# Substitutions in an antibody Fv directed at acyl-CoA thioester hydrolase

Target, acyl-CoA thioester hydrolase: MAEKLTDYKFKTDIPIRFSDIDSLGHVNNAVYLTYFEIARTNYWKDAIGWNWNNAGIIIGRSEINYLKQITVQDKIACYVRTIRIGNSSFDVMHVLVKVTPQGEEIVTTGKTVCISYDYSANKSVSIPPDERRSMIAFDEPRLILNTN

Starting Fv, each chain numbered sequentially: VH: DVQLQESGPSLVKPSQTLSLTCSVTGDSLTNGRISWIRKFPGNRLEYMGYVGYSGFTQYNPSLKSRISITRDTSKNQYYLDLNSVTTEDTATYYCANDHLRYWGQGTLVTVSA VL: DIVLTQSPATLSVTPGNSVSLSCRASQSIDDALHWYQQKSHESPRLLIKYASERLSGIPSRFRGRGRGTRFRLSINSVETEDFGMYFCQQAVKVISTFGGGTKLEIK

The predicted pose of the binder on its target:
Amino acid sequence: MAEKLTDYKFKTDIPIRFSDIDSLGHVNNAVYLTYFEIARTNYWKDAIGWNWNNAGIIIGRSEINYLKQITVQDKIACYVRTIRIGNSSFDVMHVLVKVTPQGEEIVTTGKTVCISYDYSANKSVSIPPDERRSMIAFDEPRLILNTN
Amino acid sequence: DVQLQESGPSLVKPSQTLSLTCSVTGDSLTNGRISWIRKFPGNRLEYMGYVGYSGFTQYNPSLKSRISITRDTSKNQYYLDLNSVTTEDTATYYCANDHLRYWGQGTLVTVSA
Amino acid sequence: DIVLTQSPATLSVTPGNSVSLSCRASQSIDDALHWYQQKSHESPRLLIKYASERLSGIPSRFRGRGRGTRFRLSINSVETEDFGMYFCQQAVKVISTFGGGTKLEIK
Repeated sequence: MAEKLTDYKFKTDIPIRFSDIDSLGHVNNAVYLTYFEIARTNYWKDAIGWNWNNAGIIIGRSEINYLKQITVQDKIACYVRTIRIGNSSFDVMHVLVKVTPQGEEIVTTGKTVCISYDYSANKSVSIPPDERRSMIAFDEPRLILNTN
Repeated sequence: DVQLQESGPSLVKPSQTLSLTCSVTGDSLTNGRISWIRKFPGNRLEYMGYVGYSGFTQYNPSLKSRISITRDTSKNQYYLDLNSVTTEDTATYYCANDHLRYWGQGTLVTVSA
Repeated sequence: DIVLTQSPATLSVTPGNSVSLSCRASQSIDDALHWYQQKSHESPRLLIKYASERLSGIPSRFRGRGRGTRFRLSINSVETEDFGMYFCQQAVKVISTFGGGTKLEIK
């Protein structure tokens, strides 16, 4: 899928650590999941205002498309948006960019299927109304309608 | 318990920059988002914009090129800069957090020659 | 642009009587409507979120209702501490808008 950065309203810088780099000088593929988690956490805090007393979130699935490698010298940022909302699940897209004087270059994309969760009851729950409304207001995602 | 307090000049001349500080004390239960809202004479409220914990901002389009909201996390302070002010910017300015649940006391800023 | 129109602009009431304040949206906002109170010399105070959800610590005499384009805030048996300004706010968009306010004053 060709991602258009102009569709995204939220971006956050991502720190690269020396421990992220493998012996070949590139960020280890598994570490990209950590970068997405940092970005999602900032997104939920700053863009959505998620109140964790209302519900938790667990990850059901992650998909990553590695386009270009990243080194410790690179400056990177991550764009995040919610693209689809169902009853208890919602899909969050991530676009990792390399920041250069010439602009931003897409290096990785990924989708995470997130599930609203009640840890005390140990089960998925409907997305709380406040958090659902916030994601709709911020990103105008595709809504999954419960029709029959 | 979260407390917010606005500070800055009460009088600003036209064409200058209005600069205000919001000092936040208390629990980190705030989501880290600080909004600026102003109340004009005649009781009209306008949401100006916010800055988030990570430095992310959104601004009211009516203020777009004139507004800047920034923060200093080490001081727990948040800043509003409004450029090129006119007498129409005379208002009481508030900072607020958490979907506008907690508000500062407000500070009246008069723009006058 | 979502425009909120509050009516009446001023509402005079004797303490003990009940009142209803109106907020009308220019387009459907479902239940994404908040109510604030601002007393003289005080900051705004959030009373009700999402049309009907009263915040903790708000007296039960405050009740909100509505969906779509028409919303009301009711105050049963108004007390002297209730006088002041009341504002509605739409929460459909991140950069939100407010209604013009209703002044609740002693008759």

Every structure and binding outcome here comes from computation, not experiment.

## Step 1: VH F56I + VL D31L

This pair scores far below the starting Fv, our initial template. VH F56 in CDR-H2 packs against target K9, F10 and F138, while VL D31 in CDR-L1 forms a salt bridge with target R133. The variant has no reliable pose, and losing either the aromatic ring or the charge could be responsible.

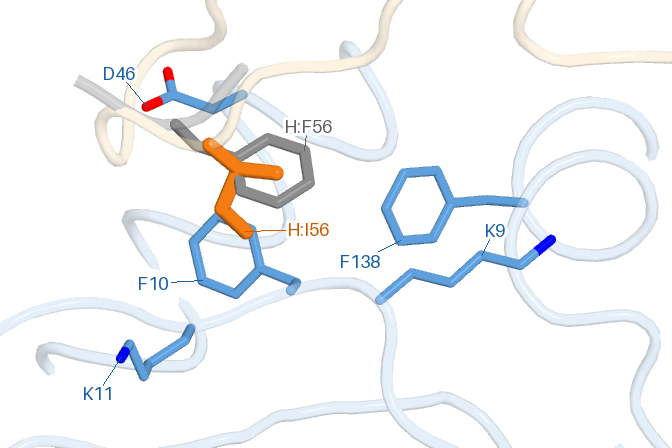
VH F56I (old side chain gray, new orange) overlaid on the template pose, with target K9, F10, K11, D46 and F138 in blue. Here and below, any dashes link polar atoms that lie close in one sampled model; the text goes by what most predictions agree on, which may be fewer bonds.

## Step 2: VH Y53E + VH Q58L

These CDR-H2 substitutions outperform the template in silico. Like the tyrosine, VH E53 packs against target K45 and hydrogen-bonds to D46 through its backbone, but it also forms a salt bridge with K45. VH L58 only grazes target F138, where glutamine packed. The charge pair is a plausible, though not isolated, cause. This variant becomes the template.

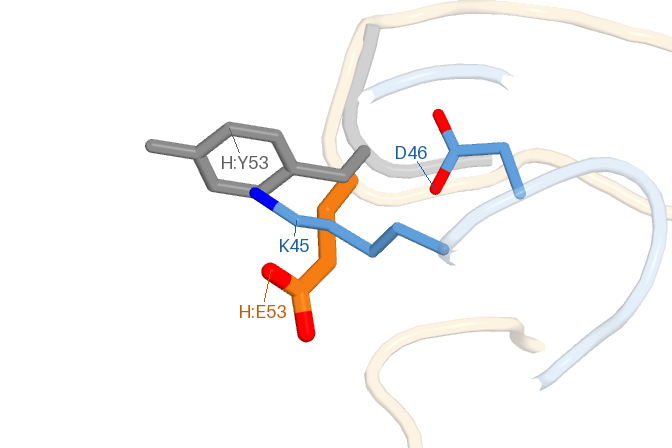
VH Y53E with target K45 and D46.

## Step 3: VH S54R + VH F56Y

The combination is predicted to be deleterious. VH R54 gains a hydrogen bond to target N42, but loses serine's side-chain bond to D46 and brings positive charge near K45. VH Y56 trades packing on target K9 for a hydrogen bond to its backbone. Repulsion and the lost bond may outweigh the additions.

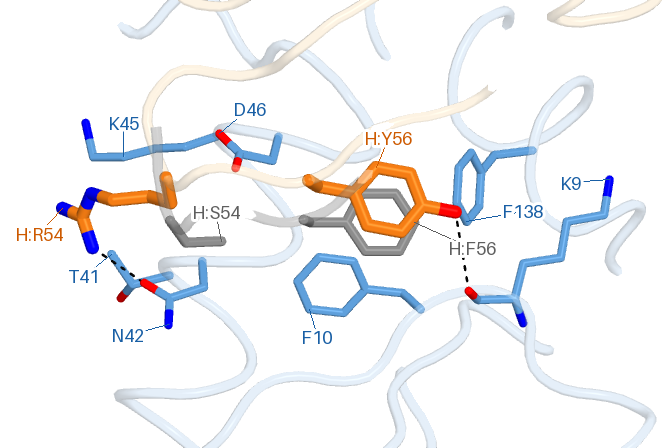
VH F56Y + VH S54R with target K9, F10, T41, N42, K45, D46 and F138.

## Step 4: VH N31R + VH S54P

The variant underperforms badly in silico, and its placement is uncertain. VH S54 hydrogen-bonds to target D46 through both backbone and side chain, and proline can donate neither bond. Arginine at VH 31, where asparagine brushes target K45 and G49, may add repulsion.

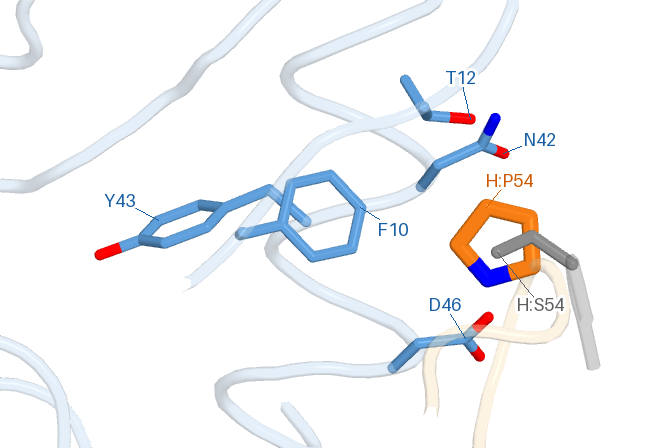
VH S54P overlaid on the template pose, with target F10, T12, N42, Y43 and D46.

## Step 5: VH G52N + VH S54L

These substitutions score far below the template and yield no dependable pose. Leucine lacks the hydroxyl that VH S54 offers target D46. VH G52 lightly touches the same aspartate, so enlarging both positions may crowd it.

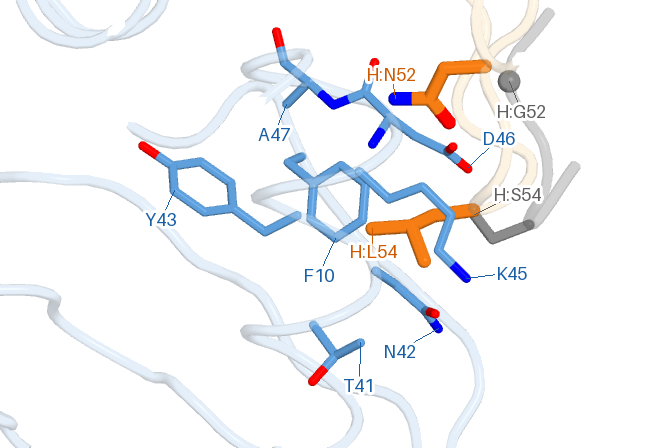
VH S54L + VH G52N overlaid on the template pose, with target F10, T41, N42, Y43, K45, D46 and A47.

## Step 6: VH L29I + VL K93R

This pair is predicted to be neutral and is not kept. Neither residue at VH 29 makes steady target contact. In CDR-L3, VL K93 forms a salt bridge with target E140, whereas arginine merely skims A137, suggesting that this bridge is dispensable.

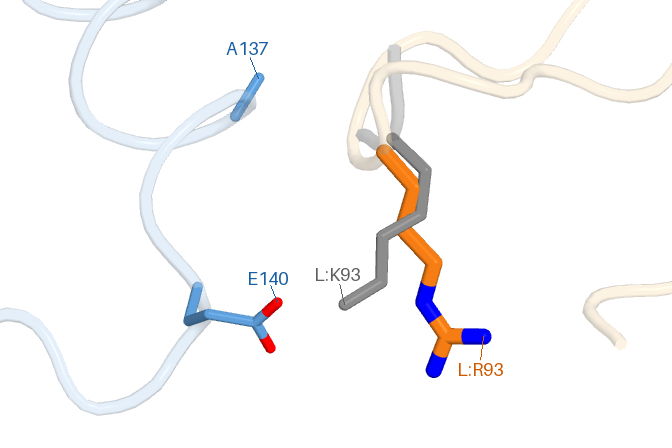
VL K93R with target A137 and E140.

## Step 7: VH E53G + VH G55M

Together these are predicted to be strongly deleterious. VH G53 keeps the backbone bond to target D46 but loses the packing and salt bridge with K45. VH M55, like glycine, hardly contacts target D46. Its bulk earns nothing, and it may strain a turn suited to glycine.

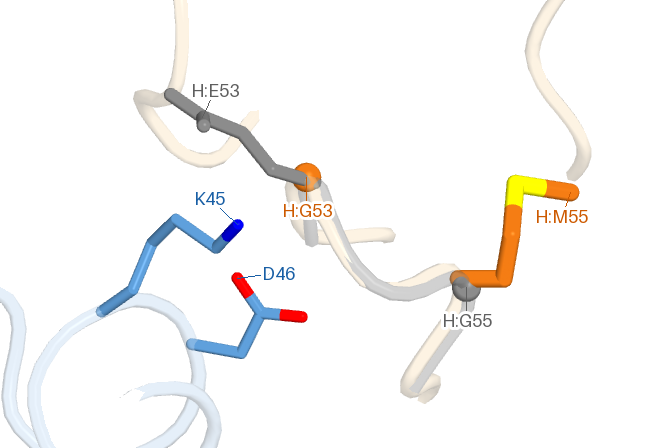
VH E53G + VH G55M with target K45 and D46.

## Step 8: VH N31L + VH G52W

The variant scores far below the template and cannot be placed with confidence. Both original residues make only glancing contacts, VH N31 with target K45 and G49, and VH G52 with D46. As in step 5, VH 52 may have no room for a side chain, although neither step tests it alone.

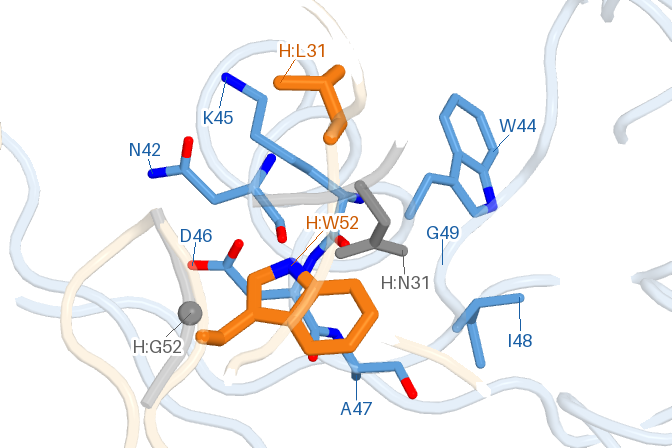
VH G52W + VH N31L overlaid on the template pose, with target N42, W44, K45, D46, A47, I48 and G49.

## Step 9: VL E53D + VL V92I

These substitutions score level with the template, which stays. In CDR-L2, the shorter VL D53 gives up a salt bridge with target R133 but also escapes the like charge of D130, so the effects may cancel. VL I92, like valine, just reaches target A137.

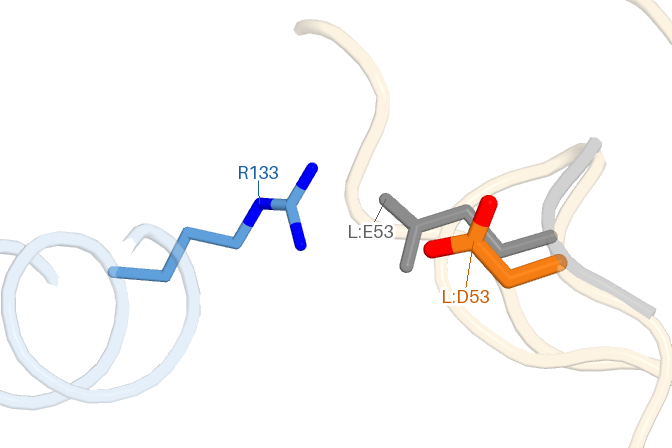
VL E53D with target R133.

## Step 10: VH R33L + VL Y50E

In silico, this pair underperforms by a wide margin and has no credible pose. VH R33 in CDR-H1 hydrogen-bonds to the backbone of target D46 and A47, which leucine's side chain cannot do. VL Y50 packs against target R133; glutamate removes that ring and may be repelled by nearby D130.

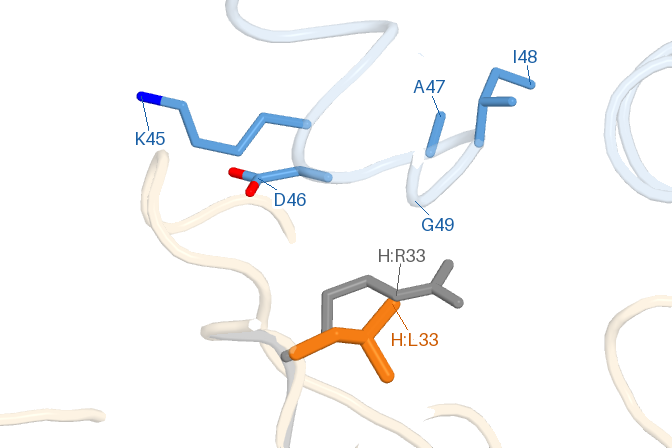
VH R33L overlaid on the template pose, with target K45, D46, A47, I48 and G49.

## Step 11: VH S54T + VL V92I

This pair is predicted to be beneficial and becomes the template. VH T54 preserves serine's hydrogen bonds to target D46 and its packing on N42, while adding packing on D46. VL I92 grazes target I136 and A137. Nearby, VL K93 now packs on target E140, and VL V94 gains a backbone-to-backbone bond with A137. VH E53, however, loses its salt bridge with target K45.

Because VL V92I appeared in the neutral step 9, threonine is the likelier contributor, but it is never tested alone.

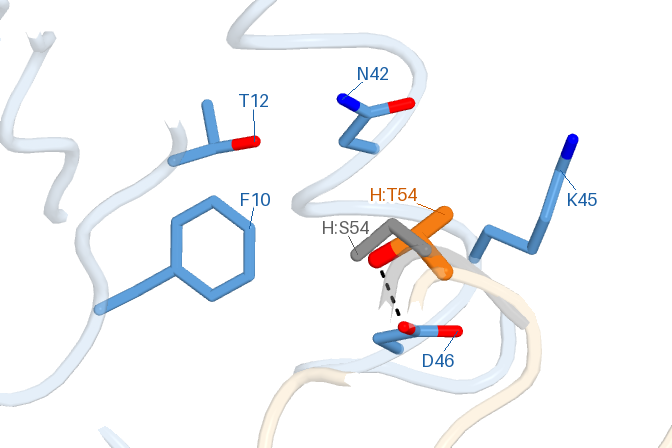
VH S54T with target F10, T12, N42, K45 and D46.

## Step 12: VL A91V + VL V94T

The predicted effect is neutral, so the template stands. VL 91 stays in slight contact with target A137. VL T94 keeps valine's contacts and adds hydrogen bonds to the backbone of target A137 and F138. VH L58 now packs on target F138, but VH R33 loses its contacts with D46, possibly offsetting the gains.

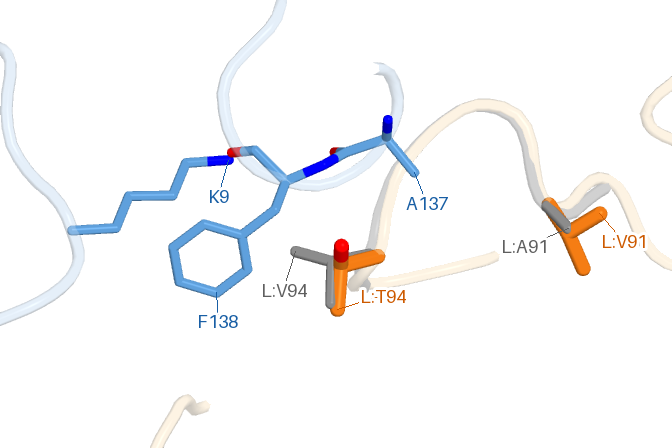
VL V94T + VL A91V with target K9, A137 and F138.

## Step 13: VH L29I + VL V94T

This variant scores about the same as the template and is set aside. VH 29 again lacks steady contact. The gains at VL T94 and VH L58 recur, now without loss at VH R33, so an offset is not needed to explain neutrality. The new hydrogen bonds may simply repay the cost of removing water from the hydroxyl.

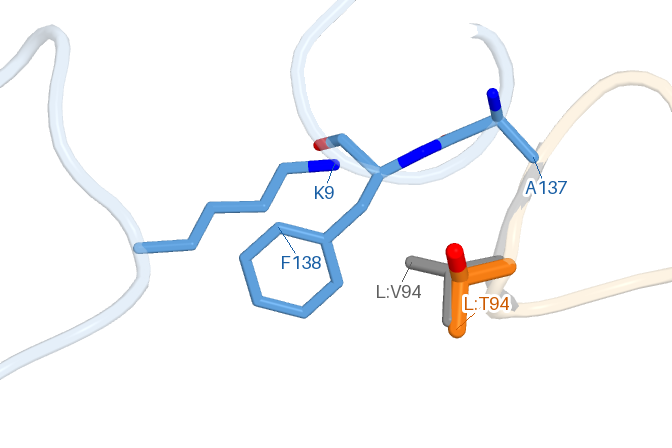
VL V94T with target K9, A137 and F138.

## Step 14: VH L58A + VL Y50N

The pair scores below the template. VH A58 loses leucine's light contact with target K9 and F138. VL N50 replaces ring packing on target R133 with a hydrogen bond. VL E53 also loses its salt bridge with target R133, and VH R33 its contacts with D46. New contacts elsewhere, including VH N31 with the backbone of target G49, apparently do not compensate.

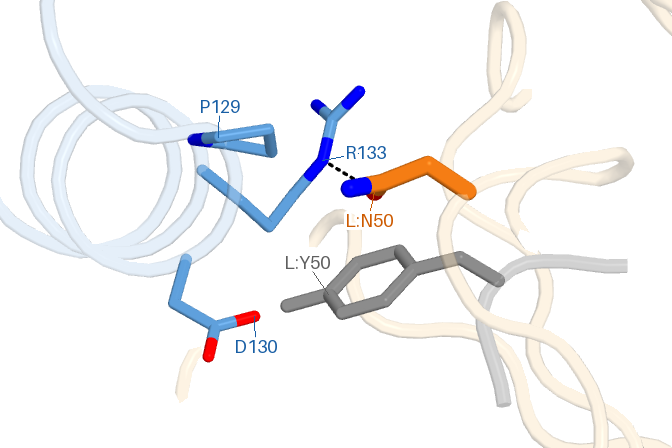
VL Y50N with target P129, D130 and R133.

## Step 15: VH R33N + VL E53Y

These substitutions are predicted to be highly deleterious. VH N33 still bonds to the backbone of target D46, but loses arginine's packing there and its bond to A47. VL Y53 makes no steady contact, although VL D30 picks up a salt bridge with target R133. Contacts with target K45, A137 and E140 also disappear. Since step 9 tolerates losing the VL E53 bridge, VH R33N is the more probable cause.

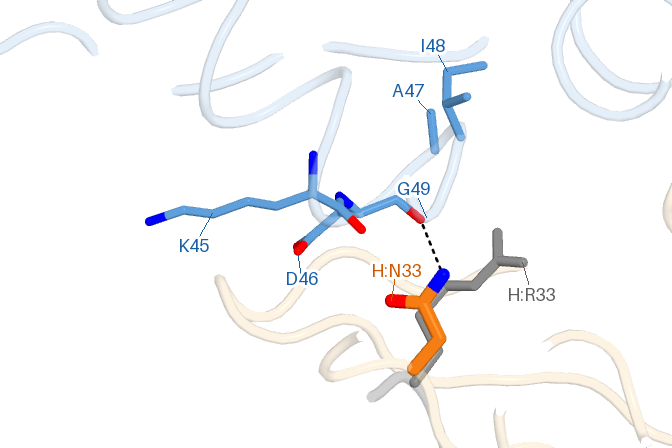
VH R33N with target K45, D46, A47, I48 and G49.

## The resulting Fv

The best design is the step 11 template, carrying VH Y53E + VH S54T + VH Q58L + VL V92I. It scores far above the starting Fv, and its interface is predicted with confidence.

Final sequence: VH: DVQLQESGPSLVKPSQTLSLTCSVTGDSLTNGRISWIRKFPGNRLEYMGYVGETGFTLYNPSLKSRISITRDTSKNQYYLDLNSVTTEDTATYYCANDHLRYWGQGTLVTVSA VL: DIVLTQSPATLSVTPGNSVSLSCRASQSIDDALHWYQQKSHESPRLLIKYASERLSGIPSRFRGRGRGTRFRLSINSVETEDFGMYFCQQAIKVISTFGGGTKLEIK

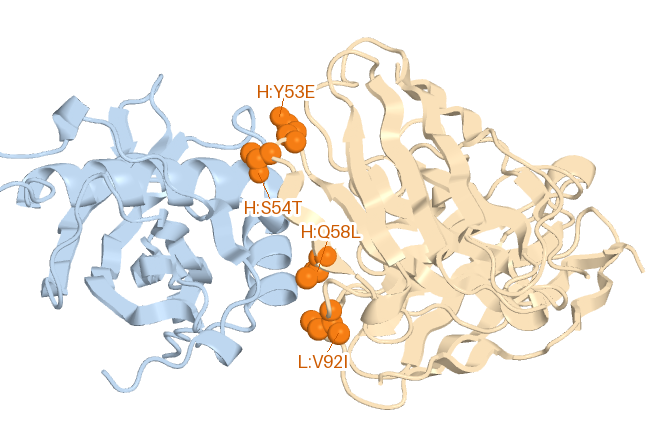
The final complex, with the target pale blue, the Fv pale orange and side chains that differ from the start as orange spheres.

## What the predictions favor

The interface centers on target D46. The predictions favor a small hydroxyl residue at VH 54, threonine in the best design, to bond with its side chain, and arginine at VH 33 to reach the backbone of target D46 and A47. VH Y50 also bonds to the target D46 backbone. Glutamate suits VH 53 beside target K45, though their salt bridge does not persist, and phenylalanine at VH 56 covers target K9, F10 and F138.

Around target R133 and D130, the favored arrangement is an aromatic ring at VL Y50 and complementary charges at VL D31 and framework VL K49. The CDR-L3 edge near target A137 and E140 tolerates conservative changes, and extra hydrogen bonds there bring no predicted gain.

Changes to avoid are replacing the glycines at VH 52 and 55, putting proline, leucine or arginine at VH 54, shortening VH R33, and removing the rings at VH 56 or VL 50. Each warning is an inference from paired substitutions.